# Substitutions in a minibinder against a Mycoplasmoides bis(5'-nucleosyl)-tetraphosphatase

Target sequence: MSNKINSEKNTLKKEIAAGGIISIFNNQTQSIDILLVHTKSYNGYWGFPKGHVEKNENLIETAIREIKEETGLDVVLASNNLKWTSNYQPFSNVQKTVTYFWFQPKNELNIVVIPQVKEISQIIWVDYGKVKDFLTYKNDKDIFDKFIDETSIKKFLKK

Starting binder sequence: MEITSVKVITDDGITMLSSIELILENLKDYGEDDKIEKVKKARKKDEESFKKVLKGVALFLFAKFFPKYPKNYEAKKEKKGNQLVIRKKTKN

Here is the predicted structure of the unmutated complex.
């Protein structure tokens, strides 16, 4: 005789999301800035703009839509081949998978950002060398390390 | 001319631009209803009252969003334009 207690009430919810690492050249600093958002969820955190996949969207479409919704910025892919995926549990009952793509503003002359205040409290442009100091979560820091390694942004460094 | 935005510029290259409406939303997020009412009241009164209250509020929010930065930043209205700017103080 078997006890069926393993069919218990603890069900892990899975969330699928996409977002973007958005880069722009800063003429004043002669360096690369990265867009970060302060997201209200989970008592507030700094990270990349992202959001949940909706029906009939691929991940790139999701990322572009969410960036536009959260920041007002129109973006285009900087690479068709590069993406980075993070898996984590923001709550004990939730498994989240987020895929990030590399973007640039569609129009470099129109980079005005406007937070979607229901979800985003602030937006900053941060020199790429300071991004990890701001990122709240280790998984986002690990994603950014891969971004730096794989995009050749390092060729703007003197060392 | 009335201040329409607050700009943070750090010496290490961070920039953040907030409309007055975003400032009010940020205060709401932190449960600062008294500060919200002070800003609204001062805005209706006159430009000097608004500037004075907004400086205090802007520095309060700077500390909330940049808790690791030292307390050597100040808020000043730019002579040209409608921005209140938070920058690092000069020591001399």
């Amino acid at each position: 005789m078997s006890n069926k207690i393993n069919s218990e009430k603890n069900t892990l919810k899975k969330e699928i999301a996409a977002g973007g690492i958005i880069s722009i050249f800063n003429n004043q600093t002669q360096s690369i800035d990265i867009l970060l958002v302060h997201t209200k969820s989970y008592n507030g955190y700094w990270g990349f703009p992202k959001g949940h996949v909706e029906k009939n969207e691929n991940l790139i479409e999701t990322a572009i839509r969410e960036i536009k919704e959260e920041t007002g910025l129109d973006v285009v892919l900087a690479s068709n081949n590069l993406k980075w995926t993070s898996n984590y549990q923001p709550f004990s009952n939730v498994q989240k998978t987020v895929t990030y793509f590399w973007f640039q503003p569609k129009n470099e002359l129109n980079i005005v950002v406007i937070p979607q205040v229901k979800e985003i409290s602030q937006i900053i442009w941060v020199d790429y060398g300071k991004v990890k100091d701001f990122l709240t979560y280790k998984n986002d820091k690990d994603i950014f390390d891969k971004f730096i390694d794989e995009t050749s942004i390092k060729k703007f460094l003197k060392k | 001319m009335e201040i329409t935005s607050v700009k943070v510029i750090t010496d290490d290259g961070i920039t953040m631009l907030s409309s007055i409406e975003l400032i009010l939303e940020n205060l709401k997020d932190y449960g600062e209803d008294d500060k919200i009412e002070k800003v609204k009241k001062a805005r209706k009164k006159d430009e000097e009252s608004f500037k004075k209250v907004l400086k205090g509020v802007a520095l309060f929010l700077f500390a909330k969003f940049f808790p690791k930065y030292p307390k050597n930043y100040e808020a000043k209205k730019e002579k040209k334009g409608n921005q209140l700017v938070i920058r690092k103080k000069t020591k001399n």

All structures and binding changes were computed rather than measured, and reflect a model's assessment of each variant's interface.

## Phe65Ile/Tyr69Phe

Phe65Ile/Tyr69Phe was expected to hurt binding severely relative to the reference, the best design so far and initially the starting binder. The candidate could not be placed reliably on the target. Binder Phe65, in helix 3, had rested against target His38, Trp46, Ser121 and Gln122, and loop residue Tyr69 against target Phe134. Either substitution could have been responsible.

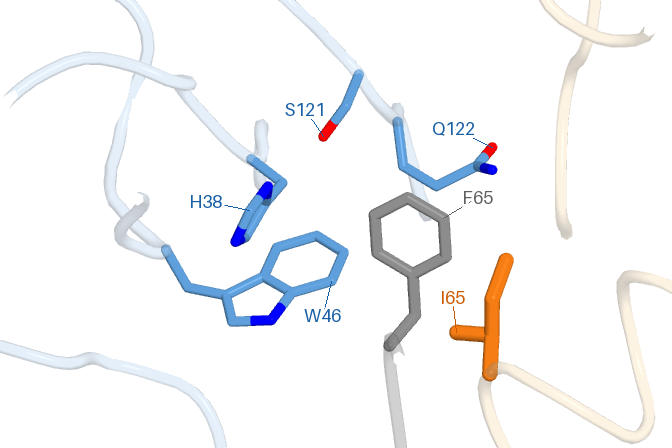
Phe65Ile beside target His38, Trp46, Ser121 and Gln122, with the old side chain gray, the new one orange and target residues blue. These views use one predicted model apiece and draw its polar contacts as dashes; the text counts only contacts that most of the models share.

## Phe65Thr

On its own, Phe65Thr was also expected to hurt greatly, and its binding position was uncertain. Small, polar threonine probably could not replace a ring that spanned four target residues, two of them aromatic.

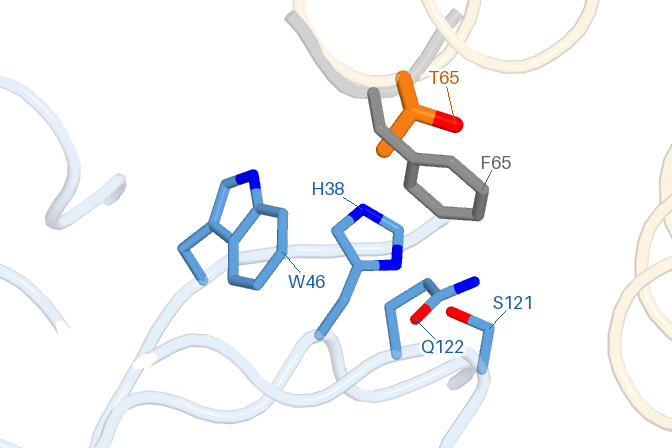
Phe65Thr, overlaid on the reference pose, with target His38, Trp46, Ser121 and Gln122.

## Leu17Ile

Leu17Ile, in strand 2, was expected to help and became the reference. Leucine had only grazed target Gln122, whereas isoleucine packed against target Val113 and Trp125 and formed a backbone hydrogen bond with target Ile123. Its shape may have suited both strand pairing and this hydrophobic patch. Binder Glu21 and Leu22 also gained contact with target Val117, although some contacts elsewhere lapsed, including the hydrogen bond from binder Asn26 to target Gln122.

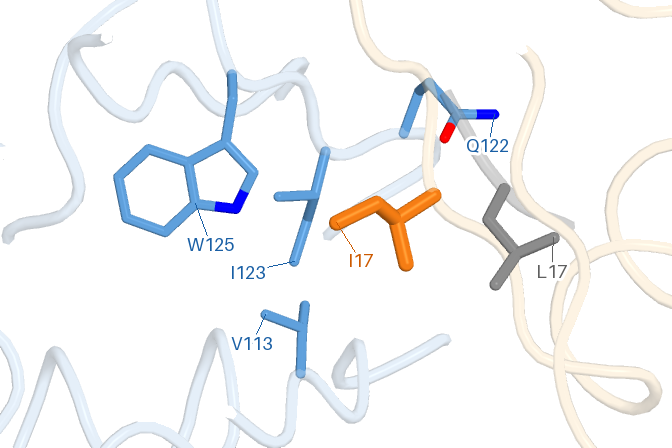
Leu17Ile with target Val113, Gln122, Ile123 and Trp125.

## Asp12Phe/Glu25Leu

Together, Asp12Phe and Glu25Leu were expected to hurt considerably. Loop residue Asp12 had lain against target Lys130, which phenylalanine hardly reached. In helix 1, leucine kept neither Glu25's salt bridge with target Lys40 nor its packing against target Val117. Removing two acids near lysines plausibly cost electrostatic attraction.

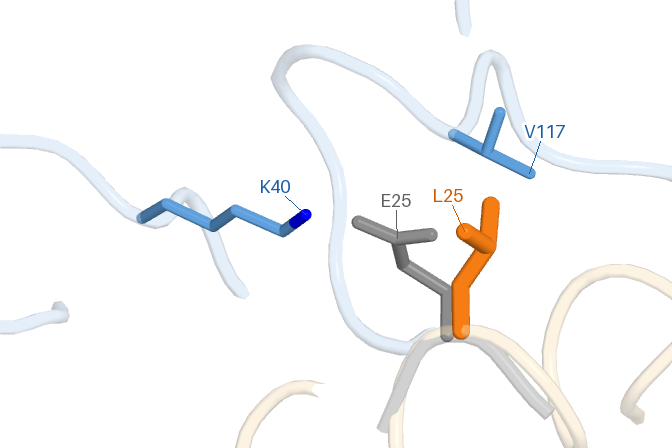
Glu25Leu with target Lys40 and Val117.

## Ile17Val/Ser18Asn

A large loss of predicted binding followed Ile17Val/Ser18Asn. Binder Asn18 hydrogen-bonded to target Gln122, but Val17 held none of isoleucine's contacts. Valine is also β-branched but one carbon shorter, so reach may have mattered, although the accompanying substitution left this unproven.

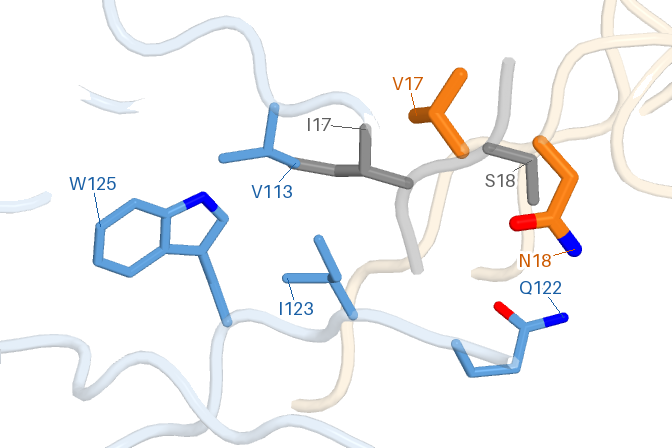
Ile17Val/Ser18Asn with target Val113, Gln122, Ile123 and Trp125.

## Ile9Phe

Ile9Phe, in strand 1, was expected to hurt markedly. Isoleucine had made no lasting target contact, and phenylalanine merely brushed target Gln28. Despite gains elsewhere, binder Ile17 lost its packing and backbone bond, suggesting that the bulkier ring disturbed the binder's sheet.

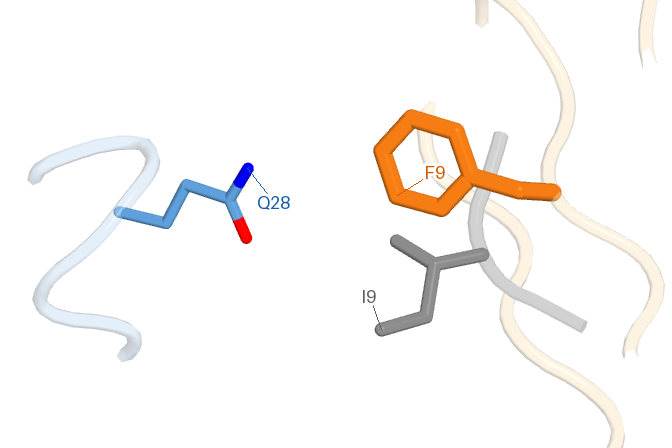
Ile9Phe with target Gln28.

## Leu22Phe/Glu25Met

The helix 1 pair Leu22Phe/Glu25Met was expected to hurt badly, and no dependable pose emerged. Binder Leu22 had nestled among target Pro115, Val117, Ser121 and Gln122. Phenylalanine may have fitted poorly there, while methionine could not form the salt bridge with target Lys40.

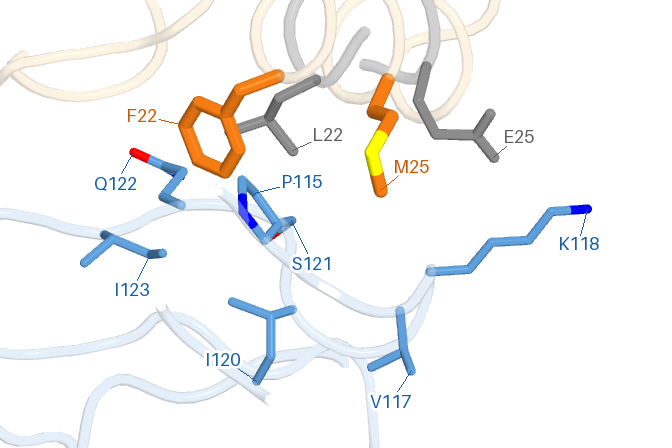
Leu22Phe/Glu25Met with target residues including Pro115, Val117, Ser121 and Gln122.

## Ser18Tyr/Glu21Leu

Predicted binding fell steeply with Ser18Tyr/Glu21Leu. Tyrosine packed against and hydrogen-bonded to target Gln122, which serine had scarcely met, and leucine preserved Glu21's contact with target Val117. However, binder Leu22, Phe65 and Phe66 lost contact with target Gln122, Ser121 and Trp46, respectively. The local gain may have displaced more valuable packing.

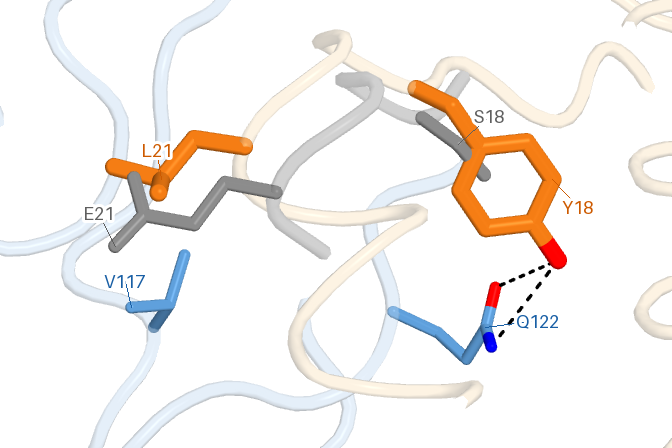
Ser18Tyr/Glu21Leu with target Val117 and Gln122.

## Glu21Phe/Glu25Trp

Glu21Phe/Glu25Trp was likewise expected to hurt greatly, leaving the complex poorly defined. Both glutamates had touched target Val117, and Glu25 had paired with target Lys40. This edge of the interface may have suited flexible, charged side chains better than hydrophobic ones.

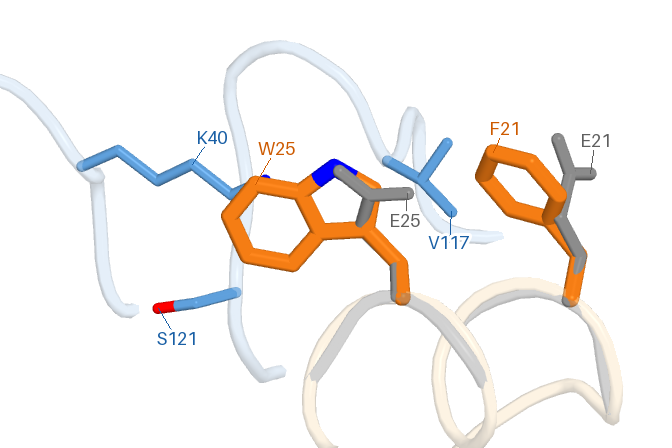
Glu21Phe/Glu25Trp, overlaid on the reference pose, with target Lys40, Val117 and Ser121.

## Ser19Tyr/Arg87Thr

For Ser19Tyr/Arg87Thr, the prediction was much weaker binding. Position 19 exchanged a glancing contact with target Pro115 for packing against target Ile114, and position 87, in strand 4, lost its faint contact with target Gln28. Binder Ile17 and Glu21 separated from target Trp125 and Val117, respectively, perhaps displaced by the tyrosine.

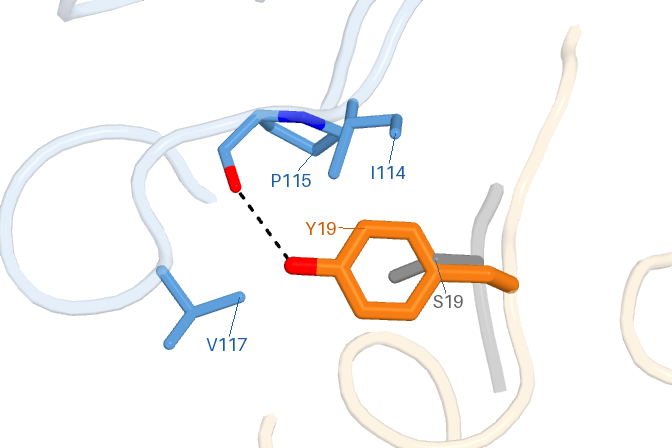
Ser19Tyr with target Ile114, Pro115 and Val117.

## Leu22Glu

Leu22Glu alone was expected to hurt severely, and the candidate had no reliable placement. Burying a carboxylate against target Pro115 and Val117 would probably be costly. Together with the phenylalanine candidate, this suggested a site suited to a medium-sized aliphatic residue.

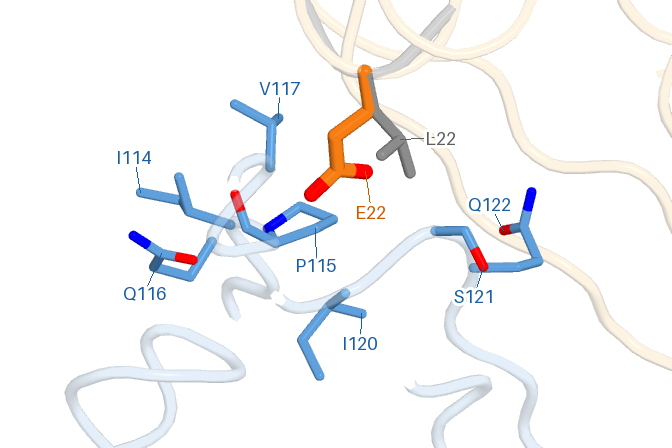
Leu22Glu, overlaid on the reference pose, with target residues including Pro115, Val117, Ser121 and Gln122.

## Ser19Leu/Phe65Gln

Combining Ser19Leu with Phe65Gln was expected to hurt substantially, again without a trustworthy pose. Glutamine removed the ring beside target His38, Ser121 and Gln122, consistent with an aromatic preference, but the added bulk near target Pro115 may also have contributed.

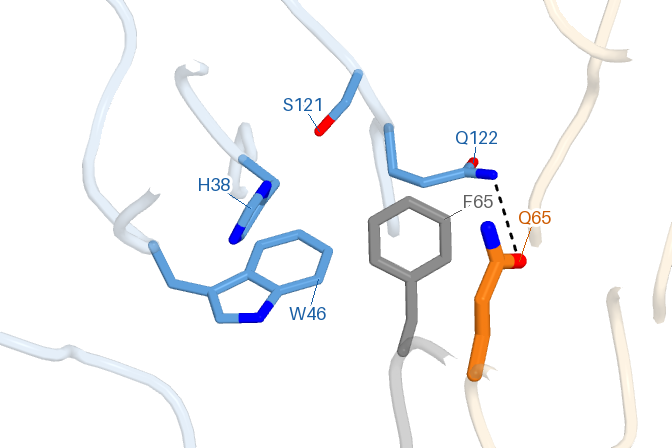
Phe65Gln with target His38, Trp46, Ser121 and Gln122.

## Asp29Tyr

Asp29Tyr, in helix 1, brought a large predicted loss. Aspartate had formed a salt bridge with target Lys40, whereas tyrosine found no stable partner. As a single substitution, it gave the clearest evidence that this lysine favored an opposing charge.

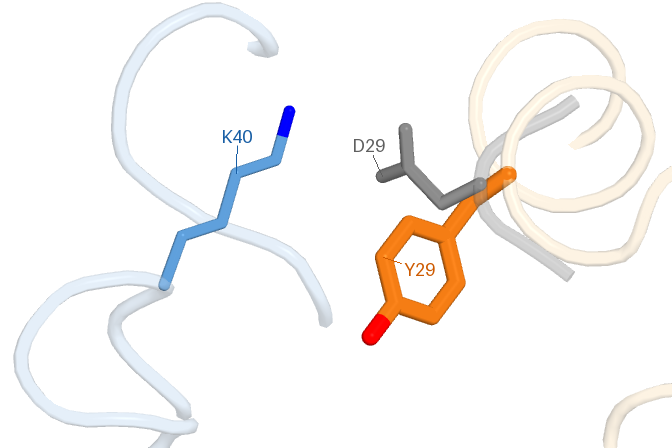
Asp29Tyr with target Lys40.

## Lys35Leu

Lys35Leu was expected to hurt, though less drastically. Neither side chain at this helix 2 position engaged the target. Binder Ile14 and Asn26 regained contacts, but Ile17 lost its packing and backbone bond. How this distant substitution acted was unclear.

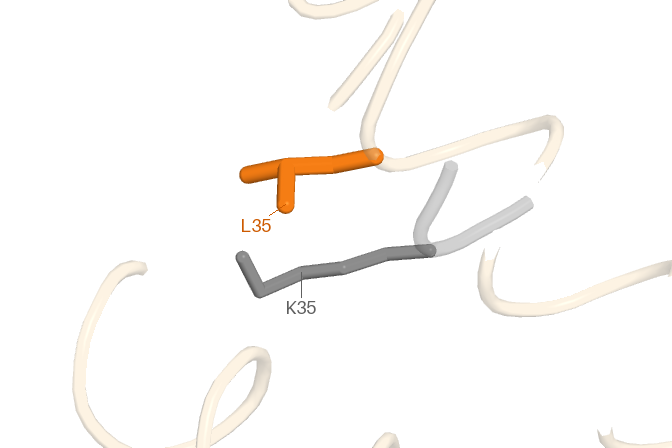
Lys35Leu, with no target residue close enough to be drawn.

## Thr15Trp/Ser19Leu

With Thr15Trp/Ser19Leu, both in strand 2, predicted binding dropped sharply and the pose became uncertain. Binder Thr15 had shared a backbone hydrogen bond with target Trp125. Tryptophan could in principle retain it, so crowding at either position was a plausible cause.

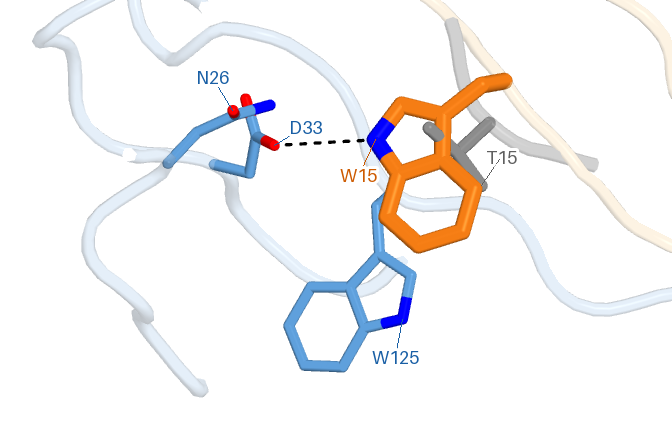
Thr15Trp with target Asn26, Asp33 and Trp125.

## Gly56Ile/Phe66Ile

Gly56Ile/Phe66Ile was expected to help, and both substitutions entered the reference. Position 56, in helix 3, made no steady target contact before or after. Loop residue Phe66 had touched target Trp46, Ile124 and Phe134, while isoleucine retained only Phe134. Binder Ile14 and Ile17 also lost contact with target Ile124 and Trp125, respectively. The contacts therefore did not explain the gain. Replacing glycine may have stabilized the helix, but neither substitution was tested alone.

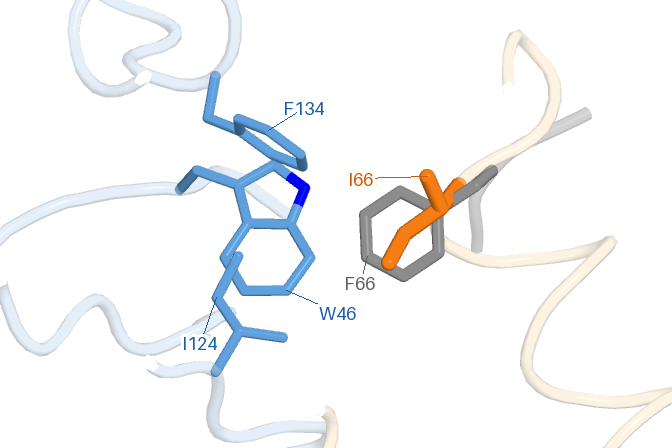
Phe66Ile with target Trp46, Ile124 and Phe134.

## Asn72Lys

The loop substitution Asn72Lys was expected to hurt. Neither residue held a target contact, yet binder Ile17, Glu21 and Leu22 parted from target Val113, Val117 and Pro115, respectively. The effect appeared indirect.

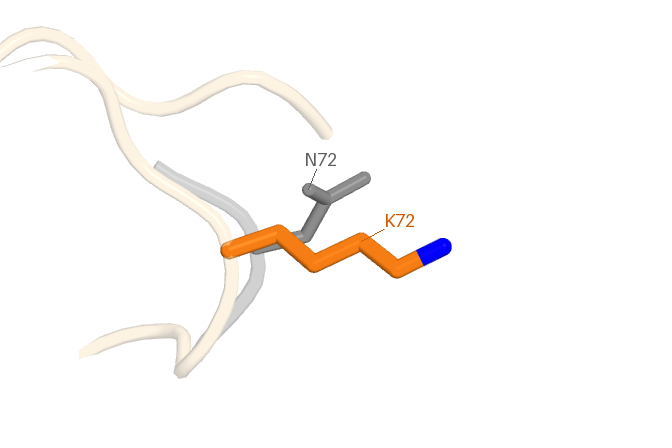
Asn72Lys, with no target residue near enough to be shown.

## Met16Asn/Glu21Ile

Met16Asn/Glu21Ile was expected to hurt heavily and gave no well-defined complex. Binder Met16, in strand 2, had packed against target Gln122 and Ile124, a surface that shorter, polar asparagine probably covered poorly. The loss of Glu21 beside target Val117 could also have mattered.

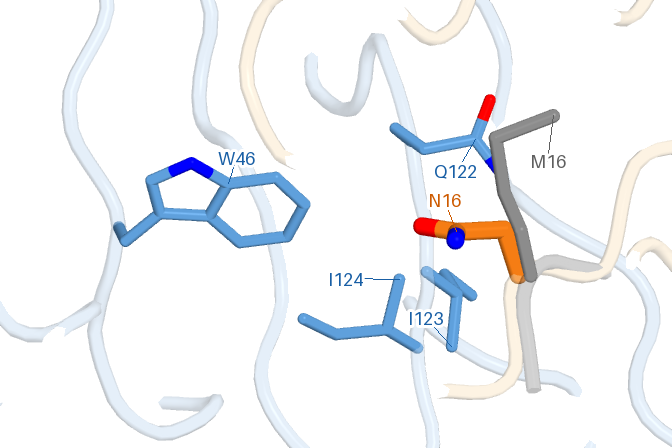
Met16Asn, overlaid on the reference pose, with target Trp46, Gln122, Ile123 and Ile124.

## The final design and the target's preferences

The best design carried Leu17Ile/Gly56Ile/Phe66Ile. It was predicted to bind far better than the starting binder, with a confidently modelled interface.

Final binder sequence: MEITSVKVITDDGITMISSIELILENLKDYGEDDKIEKVKKARKKDEESFKKVLKIVALFLFAKFIPKYPKNYEAKKEKKGNQLVIRKKTKN

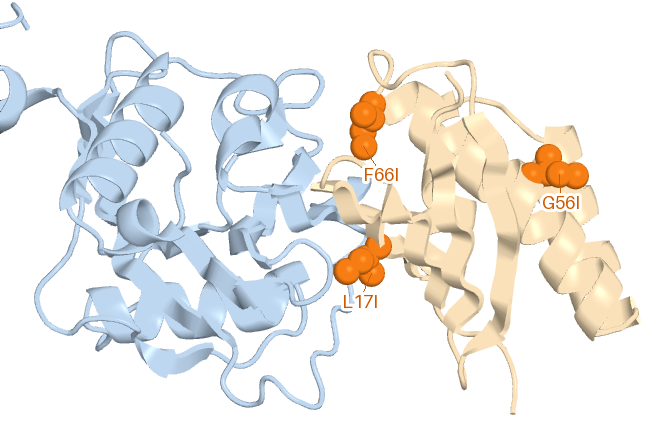
The final complex, with the target pale blue, the binder pale orange and the side chains that differ from the start as orange spheres.

The predictions favored a binder strand paired with the target's, through backbone bonds from Gly13, Thr15 and Ile17 to target Asp127, Trp125 and Ile123, respectively. Along it, isoleucine at position 17 reached target Val113, and Met16 covered target Gln122 and Ile124.

Beside the strand, they favored leucine at position 22 against target Pro115 and Val117, and phenylalanine at position 65 against target His38 and Trp46. Hydrophobic Ile14 and Ile66 met target Phe134, so position 66 needed no ring, at least alongside Ile56. At the margins, acids were preferred: Asp29 facing target Lys40 and, on evidence from paired substitutions only, Asp12 facing target Lys130 and glutamates at positions 21 and 25.

The predictions argued against charge at position 22, loss of the ring at 65, hydrophobic replacements for the acids and added bulk at 9. Larger residues at 15, 18 and 19 also fared poorly, although none was tested alone.